# A helical minibinder against a Synergistales NUDIX protein

The starting design was a 74-residue minibinder that laid its second and third helices against a NUDIX domain-containing protein from Synergistales. The target sequence may be one domain of that protein.

Target: MTGSLSYPMPIVFCFVLGEEQVLLHRRLKAPWNGSVTVPGGRKEWGETAREACIREVEEETGYRLLSLKLRGIAHIVSGGQEATGYYFSSDSYEGELKSSDEGESFWYSREGSMTLEGINPFYRLLAPRIFDGEAPLFEVKVESDEERILSFSFEDA

Starting design: MRRRRKYTAEEVRAIFREFREAAERGELTWREFFRRTDAIFNSGVEDRVEIVDEYLDLLEEIAEIKEELRRRRR

Backbone model:
């Protein structure tokens, strides 16, 4: 058995917020075509999480973020893999919304998003905290298997 | 002294009903809801996967209740 280095994959997500709306992103390519969440992606070598978030949002949506607030960190453990998710929000941005061959970005009601077909369960878990602009920064551990949250535990103050 | 204990599924469901009722009365803030539910899940729950699914549904239900109350008061 060869040993492998197993490090959490750093991933960023951004809730881009409008008036009672949130910007969503639907993946259009396999293997997760049809899955919906917020814009985001893997952090690259040498970036801060904020830099990665700004880059991913622009690449996926066309918006250049003018502000960014870290809302929380999720430690997502699934099947012997782990990701560290950095969750941001932004209510200040410029540019014109566009889609890419990887996915379609669209505005949707915050209220309706919780039951939108294809909506990611991590989105459902976290969105109410992020929609409350006065909620404190969260840190959460989530155990999952692919499409299902098995358990979660938020850190207390 | 605070002690961890495991909640039964029925205990958790009773608490979820209390939260829904409080939300319907306009007496539930998100801050209080999260403070209490985080403590419950940190203590541990039976039928954990099923209860997590019910919690996710409850989040949506509370959001709808709060929005309906806001609409009525405009």
């Amino acid at each position: 058995m060869t040993g492998s280095l197993s490090y959490p994959m750093p991933i960023v997500f951004c809730f881009v917020l409008g008036e009672e709306q949130v910007l969503l992103h639907r993946r259009l390519k396999a293997p997760w075509n049809g899955s919906v969440t917020v814009p985001g992606g893997r952090k690259e070598w040498g970036e801060t999480a904020r830099e990665a978030c700004i880059r991913e949002v622009e690449e996926e949506t066309g918006y250049r973020l003018l502000s960014l607030k870290l809302r929380g960190i999720a430690h997502i453990v699934s099947g012997g893999q782990e990701a560290t998710g950095y969750y941001f929000s932004s209510d200040s941005y410029e540019g014109e919304l566009k889609s890419s061959d990887e996915g379609e970005s669209f505005w949707y009601s915050r209220e309706g998003s919780m039951t939108l077909e294809g909506i990611n369960p991590f989105y459902r878990l976290l969105a109410p905290r992020i929609f409350d602009g006065e909620a404190p920064l969260f840190e959460v551990k989530v155990e999952s298997d692919e499409e299902r949250i098995l358990s979660f535990s938020f850190e207390d103050a | 002294m605070r002690r961890r204990r495991k909640y039964t599924a029925e205990e958790v469901r009773a608490i979820f009903r209390e939260f829904r009722e409080a939300a319907e009365r306009g007496e539930l803030t998100w801050r209080e809801f999260f403070r209490r539910t985080d403590a419950i899940f940190n203590s541990g729950v039976e039928d954990r996967v099923e209860i997590v699914d019910e919690y996710l549904d409850l989040l949506e239900e509370i959001a709808e209740i709060k929005e309906e109350l806001r609409r009525r008061r405009r």

All structures and binding effects described here were predicted by computation, not measured.

The site comprised a helical surface, roughly Arg110 to Phe131, and a strand from Arg148 to Phe154. Throughout, Glu20 and residues numbered above 100 belong to the target, and all others to the binder.

On helix 2, Trp30 and Phe34 rested on Pro128, Asp38 formed a salt bridge with Arg129, Phe41 lay against Phe152, and Asn42 hydrogen-bonded to the strand. Helix 3 began along that strand and crossed to the helical surface, where Tyr55 and Leu56 covered Leu125. It made salt bridges from Asp53 to Arg148, Asp57 to Arg124 and Arg70 to Glu20.

Each variant was built on, and compared with, the best design so far, called the working design.

## Phe34 and the ends of helix 3

The likely effect of mutating Phe34 to Gln and Glu67 to Ser was weaker binding. Phe34 had packed against Pro128 and Arg129, whereas glutamine reached only Arg129. Serine removed a negative charge near Glu20 and Glu111, which should have been harmless or helpful, so the lost aromatic ring was the likelier cause. The starting design was retained.

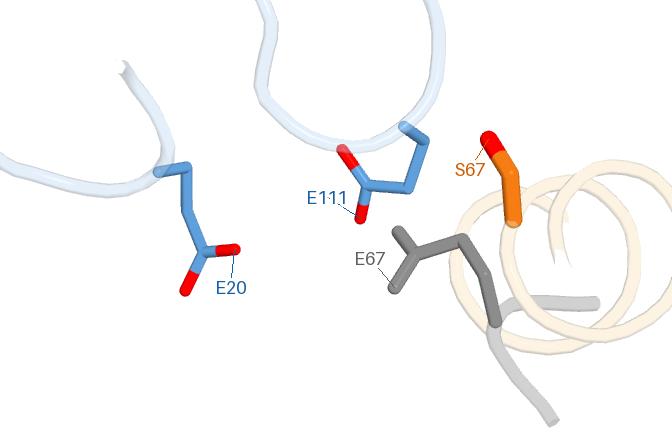
Glu67 to Ser near the target's Glu20 and Glu111, with the old side chain gray, the new one orange and target residues blue. In every panel, a dashed line is a polar contact in that particular model; only those that persist from model to model count as bonds in the text.

Once Val49 to Pro and Ala63 to Val were introduced, the predicted interaction strengthened. Alanine had hardly reached Glu111, while the larger valine packed against both Glu111 and Met114. Proline only grazed Arg148 and Leu150, where Val49 had packed, but it sat near the start of helix 3, a place where proline is often accommodated. Asn42 also gained a hydrogen bond to Asp156. Neither mutation could be credited alone, and both entered the working design.

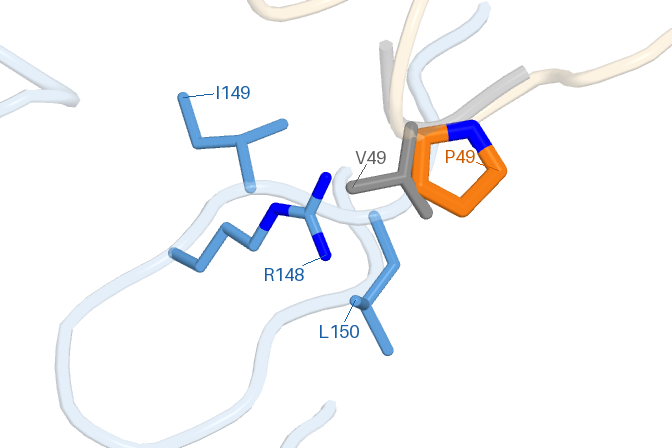
Val49 to Pro beside the target's Arg148, Ile149 and Leu150.

Binding-wise, the variant with Val63 to Leu and Glu64 to Arg was predicted to be improved. Leucine kept the Glu111 contact and exchanged Met114 for Phe131, an aromatic partner suited to a longer nonpolar side chain. Glu64 had scarcely met the target, but arginine packed against Glu111 and brought positive charge to an acidic patch. Elsewhere, Trp30 gained Asp132, Glu67 was no longer close to the charge of Glu111, and Asn42 lost its bond to Asp156. Packing and charge may both have helped, and both mutations were carried forward.

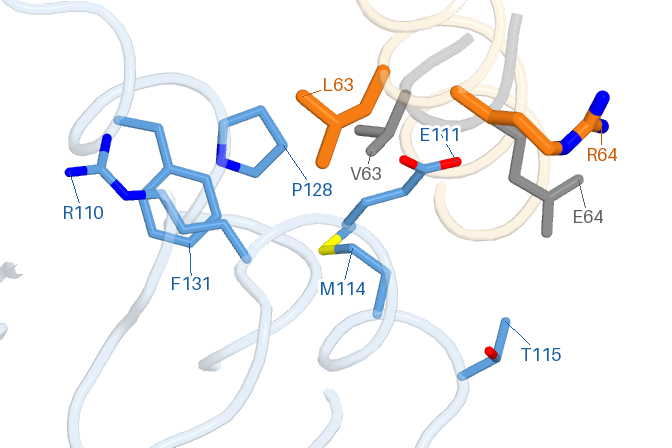
Val63 to Leu and Glu64 to Arg, with target residues including Glu111, Met114 and Phe131.

For Phe34 to Leu with Leu63 to Val, the model expected binding to fall sharply. Leu34 touched Arg129 but missed Pro128, and Val63 went back from Phe131 to Met114. Trp30 lost Asp132, Arg64 lost Glu111, and the like charges of Glu67 and Glu111 came close again. Shrinking two nonpolar side chains at once probably loosened the fit, and the variant was dropped.

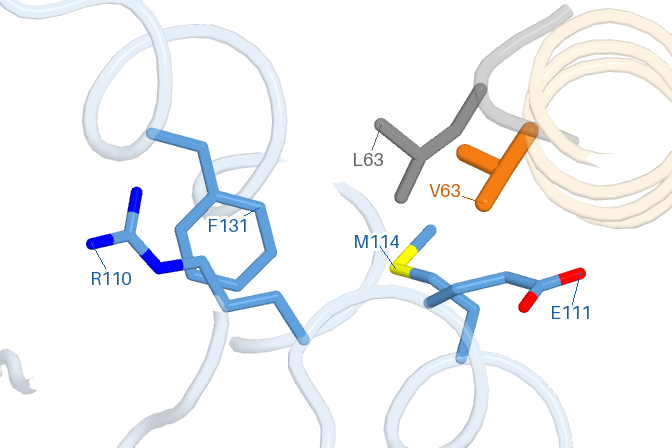
Leu63 to Val among the target's Arg110, Glu111, Met114 and Phe131.

## The Met114 and Thr115 patch

As a result of Trp30 to Lys and Glu60 to Ala, predicted affinity held about level. Lys30 kept Asp132 but gave up Pro128, and Ala60 kept Met114 but gave up Thr115. The salt bridges from Arg70 to Glu20 and from Arg71 to Glu111 also disappeared. These contacts seemed dispensable, unless something compensated for them. Neither mutation was adopted.

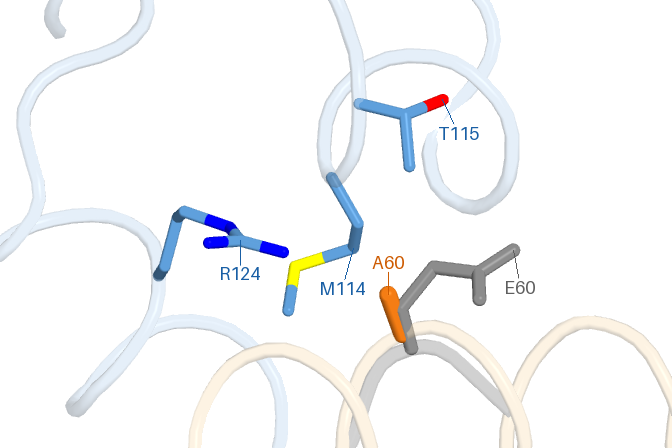
Glu60 to Ala near the target's Met114, Thr115 and Arg124.

The likely effect of Glu60 to Gln and Glu67 to Ala was that binding got neither stronger nor weaker. Glutamine packed against Met114 and Thr115 as glutamate had, suggesting that the charge mattered little. Alanine removed the repulsion with Glu20 but barely reached Glu111. Leu63 added Met114 and Pro128, while Arg71 lost its salt bridge. The working design stood.

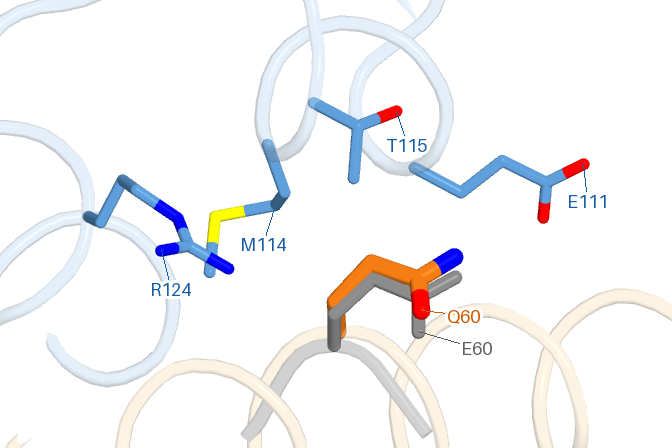
Glu60 to Gln with the target's Glu111, Met114, Thr115 and Arg124.

Once Glu60 to Lys and Glu67 to Asp were introduced, the modelled interaction persisted much as before. Lysine kept the old packing and added a salt bridge with Glu111, plus hydrogen bonds to that residue's backbone and to Thr115. The shorter Asp67 only brushed Glu111, and Arg71 lost its bridge there. The new polar bonds brought no net gain, perhaps because they competed with water or merely replaced that bridge. The pair was set aside.

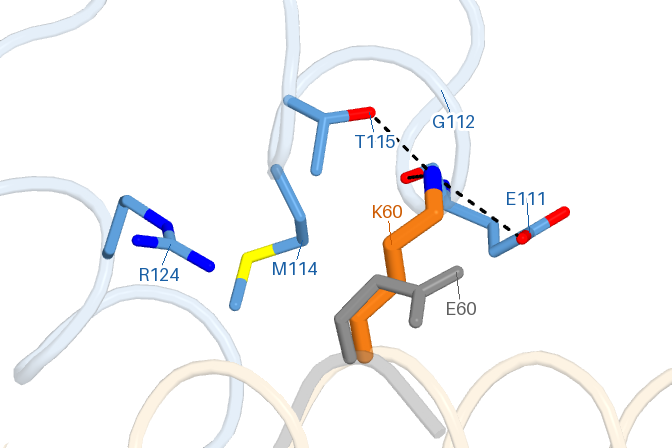
Glu60 to Lys with target residues including Glu111, Met114 and Thr115.

## The strand and the middle of the site

Binding-wise, the variant with Arg48 to Tyr and Leu59 to Phe was severely impaired in the prediction. Tyr48 kept the Ser151 contact, added Leu150 and hydrogen-bonded to the Phe152 backbone. Leu59 had sat on Leu125 and Pro128, and phenylalanine spread further to Met114 and Arg124. However, Tyr55 lost Leu125, Arg71 lost its bridge, and Glu60 came near the like charge of Glu111. The bulky ring at 59 may have crowded its neighbors, though Tyr48 could have shared the blame. Both were discarded.

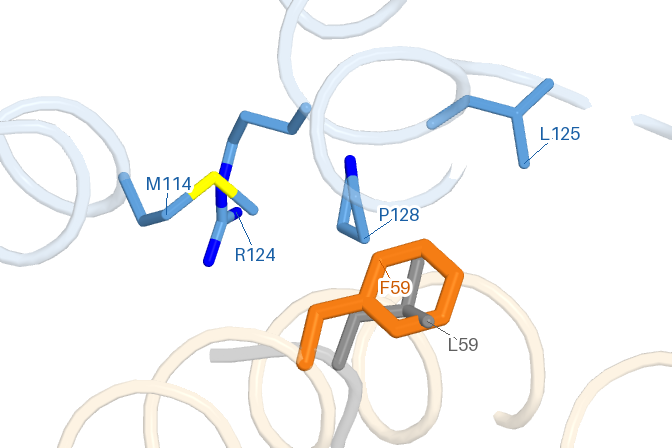
Leu59 to Phe among the target's Met114, Arg124, Leu125 and Pro128.

For Arg48 to Glu with Glu60 to Met, the model expected binding to hold. Glu48 lay against Ser151 as arginine had, and Met60 kept Met114 and Thr115. Reversing one charge and removing another made little difference, suggesting that neither position relied on electrostatics. The working design was unchanged.

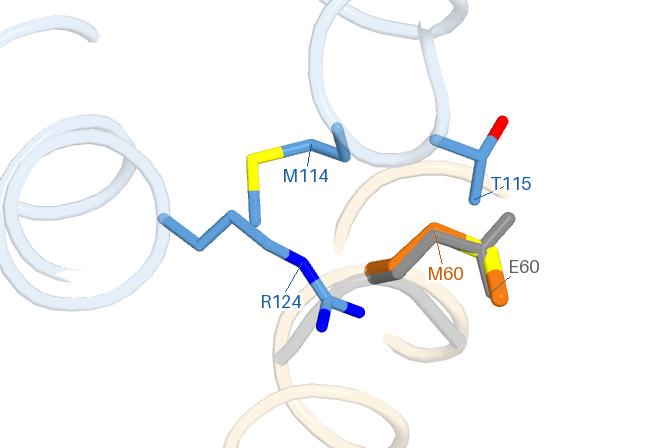
Glu60 to Met beside the target's Met114, Thr115 and Arg124.

As a result of Phe34 to Met and Leu59 to Ile, predicted affinity decreased greatly. Methionine kept only Arg129, and isoleucine held Pro128 but traded Leu125 for Met114. Trp30 lost Asp132, and Leu63 slipped from Phe131 to Met114. Both replacements were nonpolar, so shape seemed to matter beyond hydrophobicity. Neither was kept.

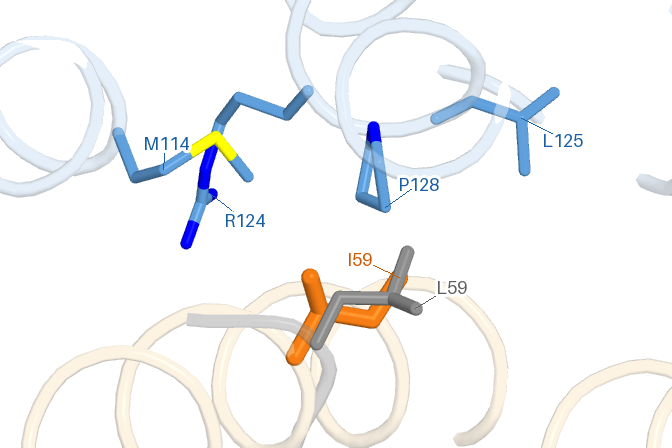
Leu59 to Ile against the target's Met114, Arg124, Leu125 and Pro128.

The likely effect of Phe41 to Val and Glu67 to Gln was little change in binding. Valine still reached Phe152, so a smaller nonpolar group apparently sufficed there. Glutamine stayed against Glu111 and removed the repulsion with Glu20, without evident benefit. The working design remained in place.

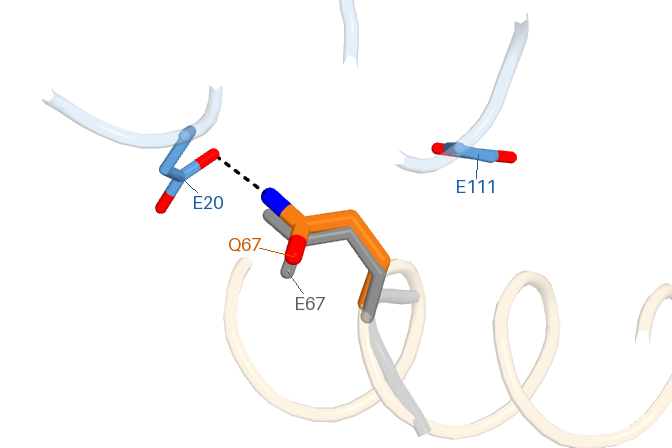
Glu67 to Gln near the target's Glu20 and Glu111.

Once Phe34 to Glu and Val52 to Tyr were introduced, the predicted interaction weakened greatly. Glu34 left Pro128, touched Phe154 and formed a salt bridge with Arg129, while Asp38 lost its own bridge to that arginine. Tyr52 met Ile149 and Phe152 as valine had, but the binder shifted on the target. Asn42 lost its bond to the Phe154 backbone, and Pro49 lost the contact it had in the working design with Leu150. Tyrosine may have been too large for its place on the strand, and new Arg129 contacts from Trp30 and Tyr55 did not compensate. The variant was dropped.

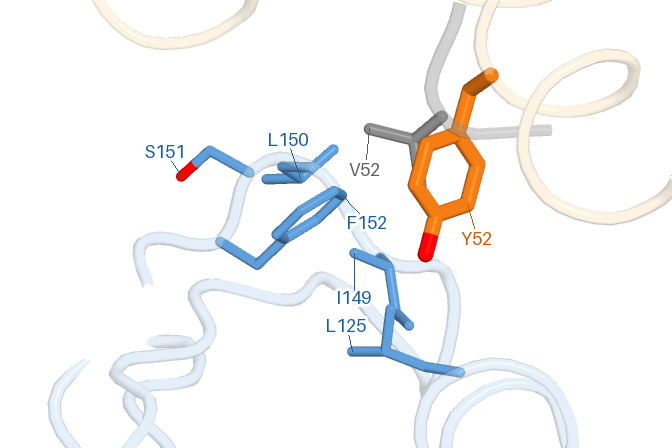
Val52 to Tyr with the target's Leu125 and the strand from Ile149 to Phe152.

Binding-wise, the variant with Phe41 to Pro and Arg48 to Tyr was predicted to be impaired. Neither new residue made a lasting contact, so the packing on Phe152 and Ser151 from these positions was gone, and Pro49 lost Leu150. Proline lacks the backbone hydrogen that a helix needs beyond its first turn, and it may have distorted helix 2. Tyr48 could not be cleared, and neither mutation was retained.

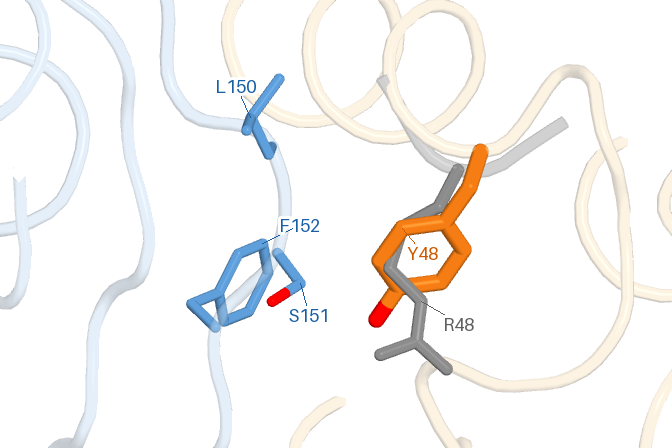
Arg48 to Tyr near the target's Leu150, Ser151 and Phe152.

## Around Pro128 and the edges of the site

For Phe34 to Glu with Leu59 to His, the model expected binding to fall steeply. Glu34 again gave up Pro128 and formed a salt bridge with Arg129. Histidine kept Leu125 and Pro128 and added a hydrogen bond to the Arg124 backbone, while Trp30 lost Asp132. The new bonds probably could not repay the cost of placing polar groups on a largely nonpolar surface. The pair was discarded.

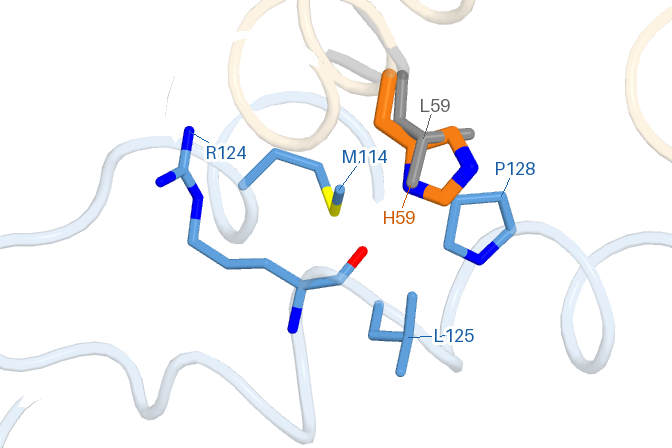
Leu59 to His among the target's Met114, Arg124, Leu125 and Pro128.

As a result of Phe34 to Tyr and Glu67 to Tyr, predicted affinity stayed about the same. Tyr34 packed against Arg129 and hydrogen-bonded to its backbone. It too lost Pro128, so that loss alone could not explain the other results at position 34, and keeping an aromatic ring may have mattered more. Tyr67 lay against Glu20 and Glu111, and Arg71 lost its bridge. The working design was retained.

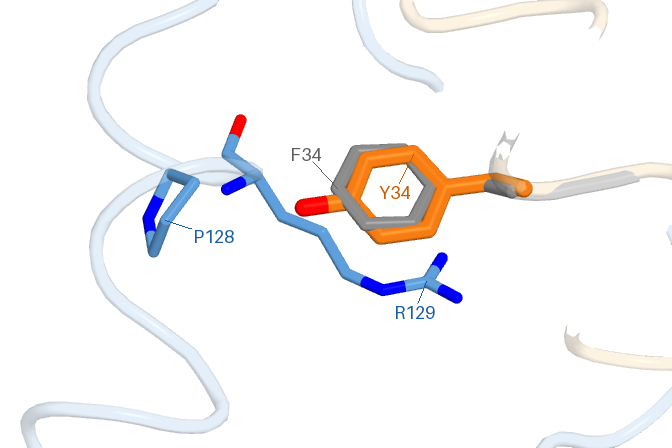
Phe34 to Tyr beside the target's Pro128 and Arg129.

The likely effect of Arg48 to Lys and Glu67 to Asn was that binding stayed where it was. Lysine let go of Ser151 and found no steady partner. Asparagine shed the repulsion with Glu20 and hydrogen-bonded to Glu111. Both positions behaved like tolerant edge sites, and neither mutation was adopted.

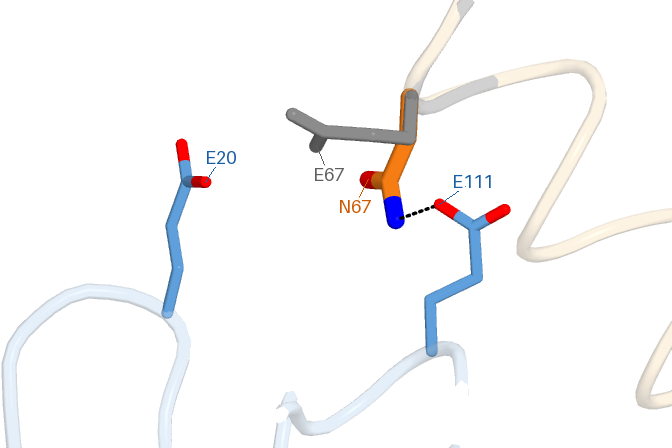
Glu67 to Asn near the target's Glu20 and Glu111.

Once Asp53 to Tyr and Leu59 to Ile were introduced, the modelled interaction weakened. Tyr53 traded the Arg148 salt bridge for packing on Pro121 and Ile149 and a hydrogen bond to the Ile149 backbone. Isoleucine again lost Leu125, and Leu63 again lost Phe131, although Asn42 regained Asp156. The recurring losses pointed toward Ile59, but the missing bridge may also have counted. The variant was not kept.

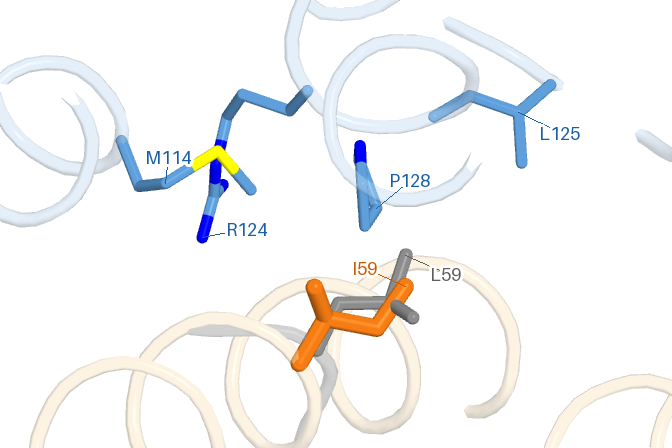
Leu59 to Ile, shown with the target's Met114, Arg124, Leu125 and Pro128.

## The final design and the site as a whole

The best design overall differed from the start by Val49 to Pro, Ala63 to Leu and Glu64 to Arg. It was predicted to bind far better, with a confidently modelled interface.

Final design: MRRRRKYTAEEVRAIFREFREAAERGELTWREFFRRTDAIFNSGVEDRPEIVDEYLDLLEEILRIKEELRRRRR

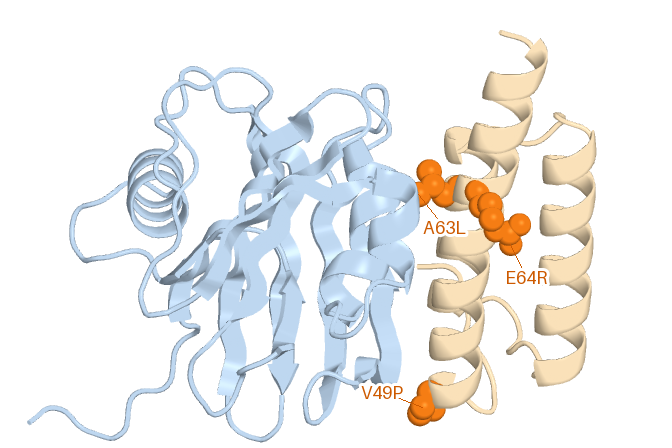
The final complex, with the target pale blue, the binder pale orange and side chains that differ from the start as orange spheres.

Because mutations came in pairs, preferences at single positions remained inferences. The predictions favored well-fitted packing on the target's helical surface: an aromatic ring at 34 against Arg129, leucine at 59 on Leu125 and Pro128, and leucine at 63 reaching Phe131, with Arg64 beside Glu111. Along the strand, they favored a compact valine at 52, a nonpolar group at 41 on Phe152, and proline at 49 as part of an improved pair. Tyr55, Leu56 and the polar anchors Asp38, Asn42 and Asp57 stayed in the final interface but were never varied.

Positions 60 and 67 accepted varied side chains without predicted gain, as did 30 with lysine and 48 with lysine or glutamate. The predictions disfavored variants with a nonaromatic residue at 34, any tested replacement of Leu59, tyrosine at 48, 52 or 53, or proline at 41. Added hydrogen bonds and salt bridges did not make up for disturbed packing in the middle of the site.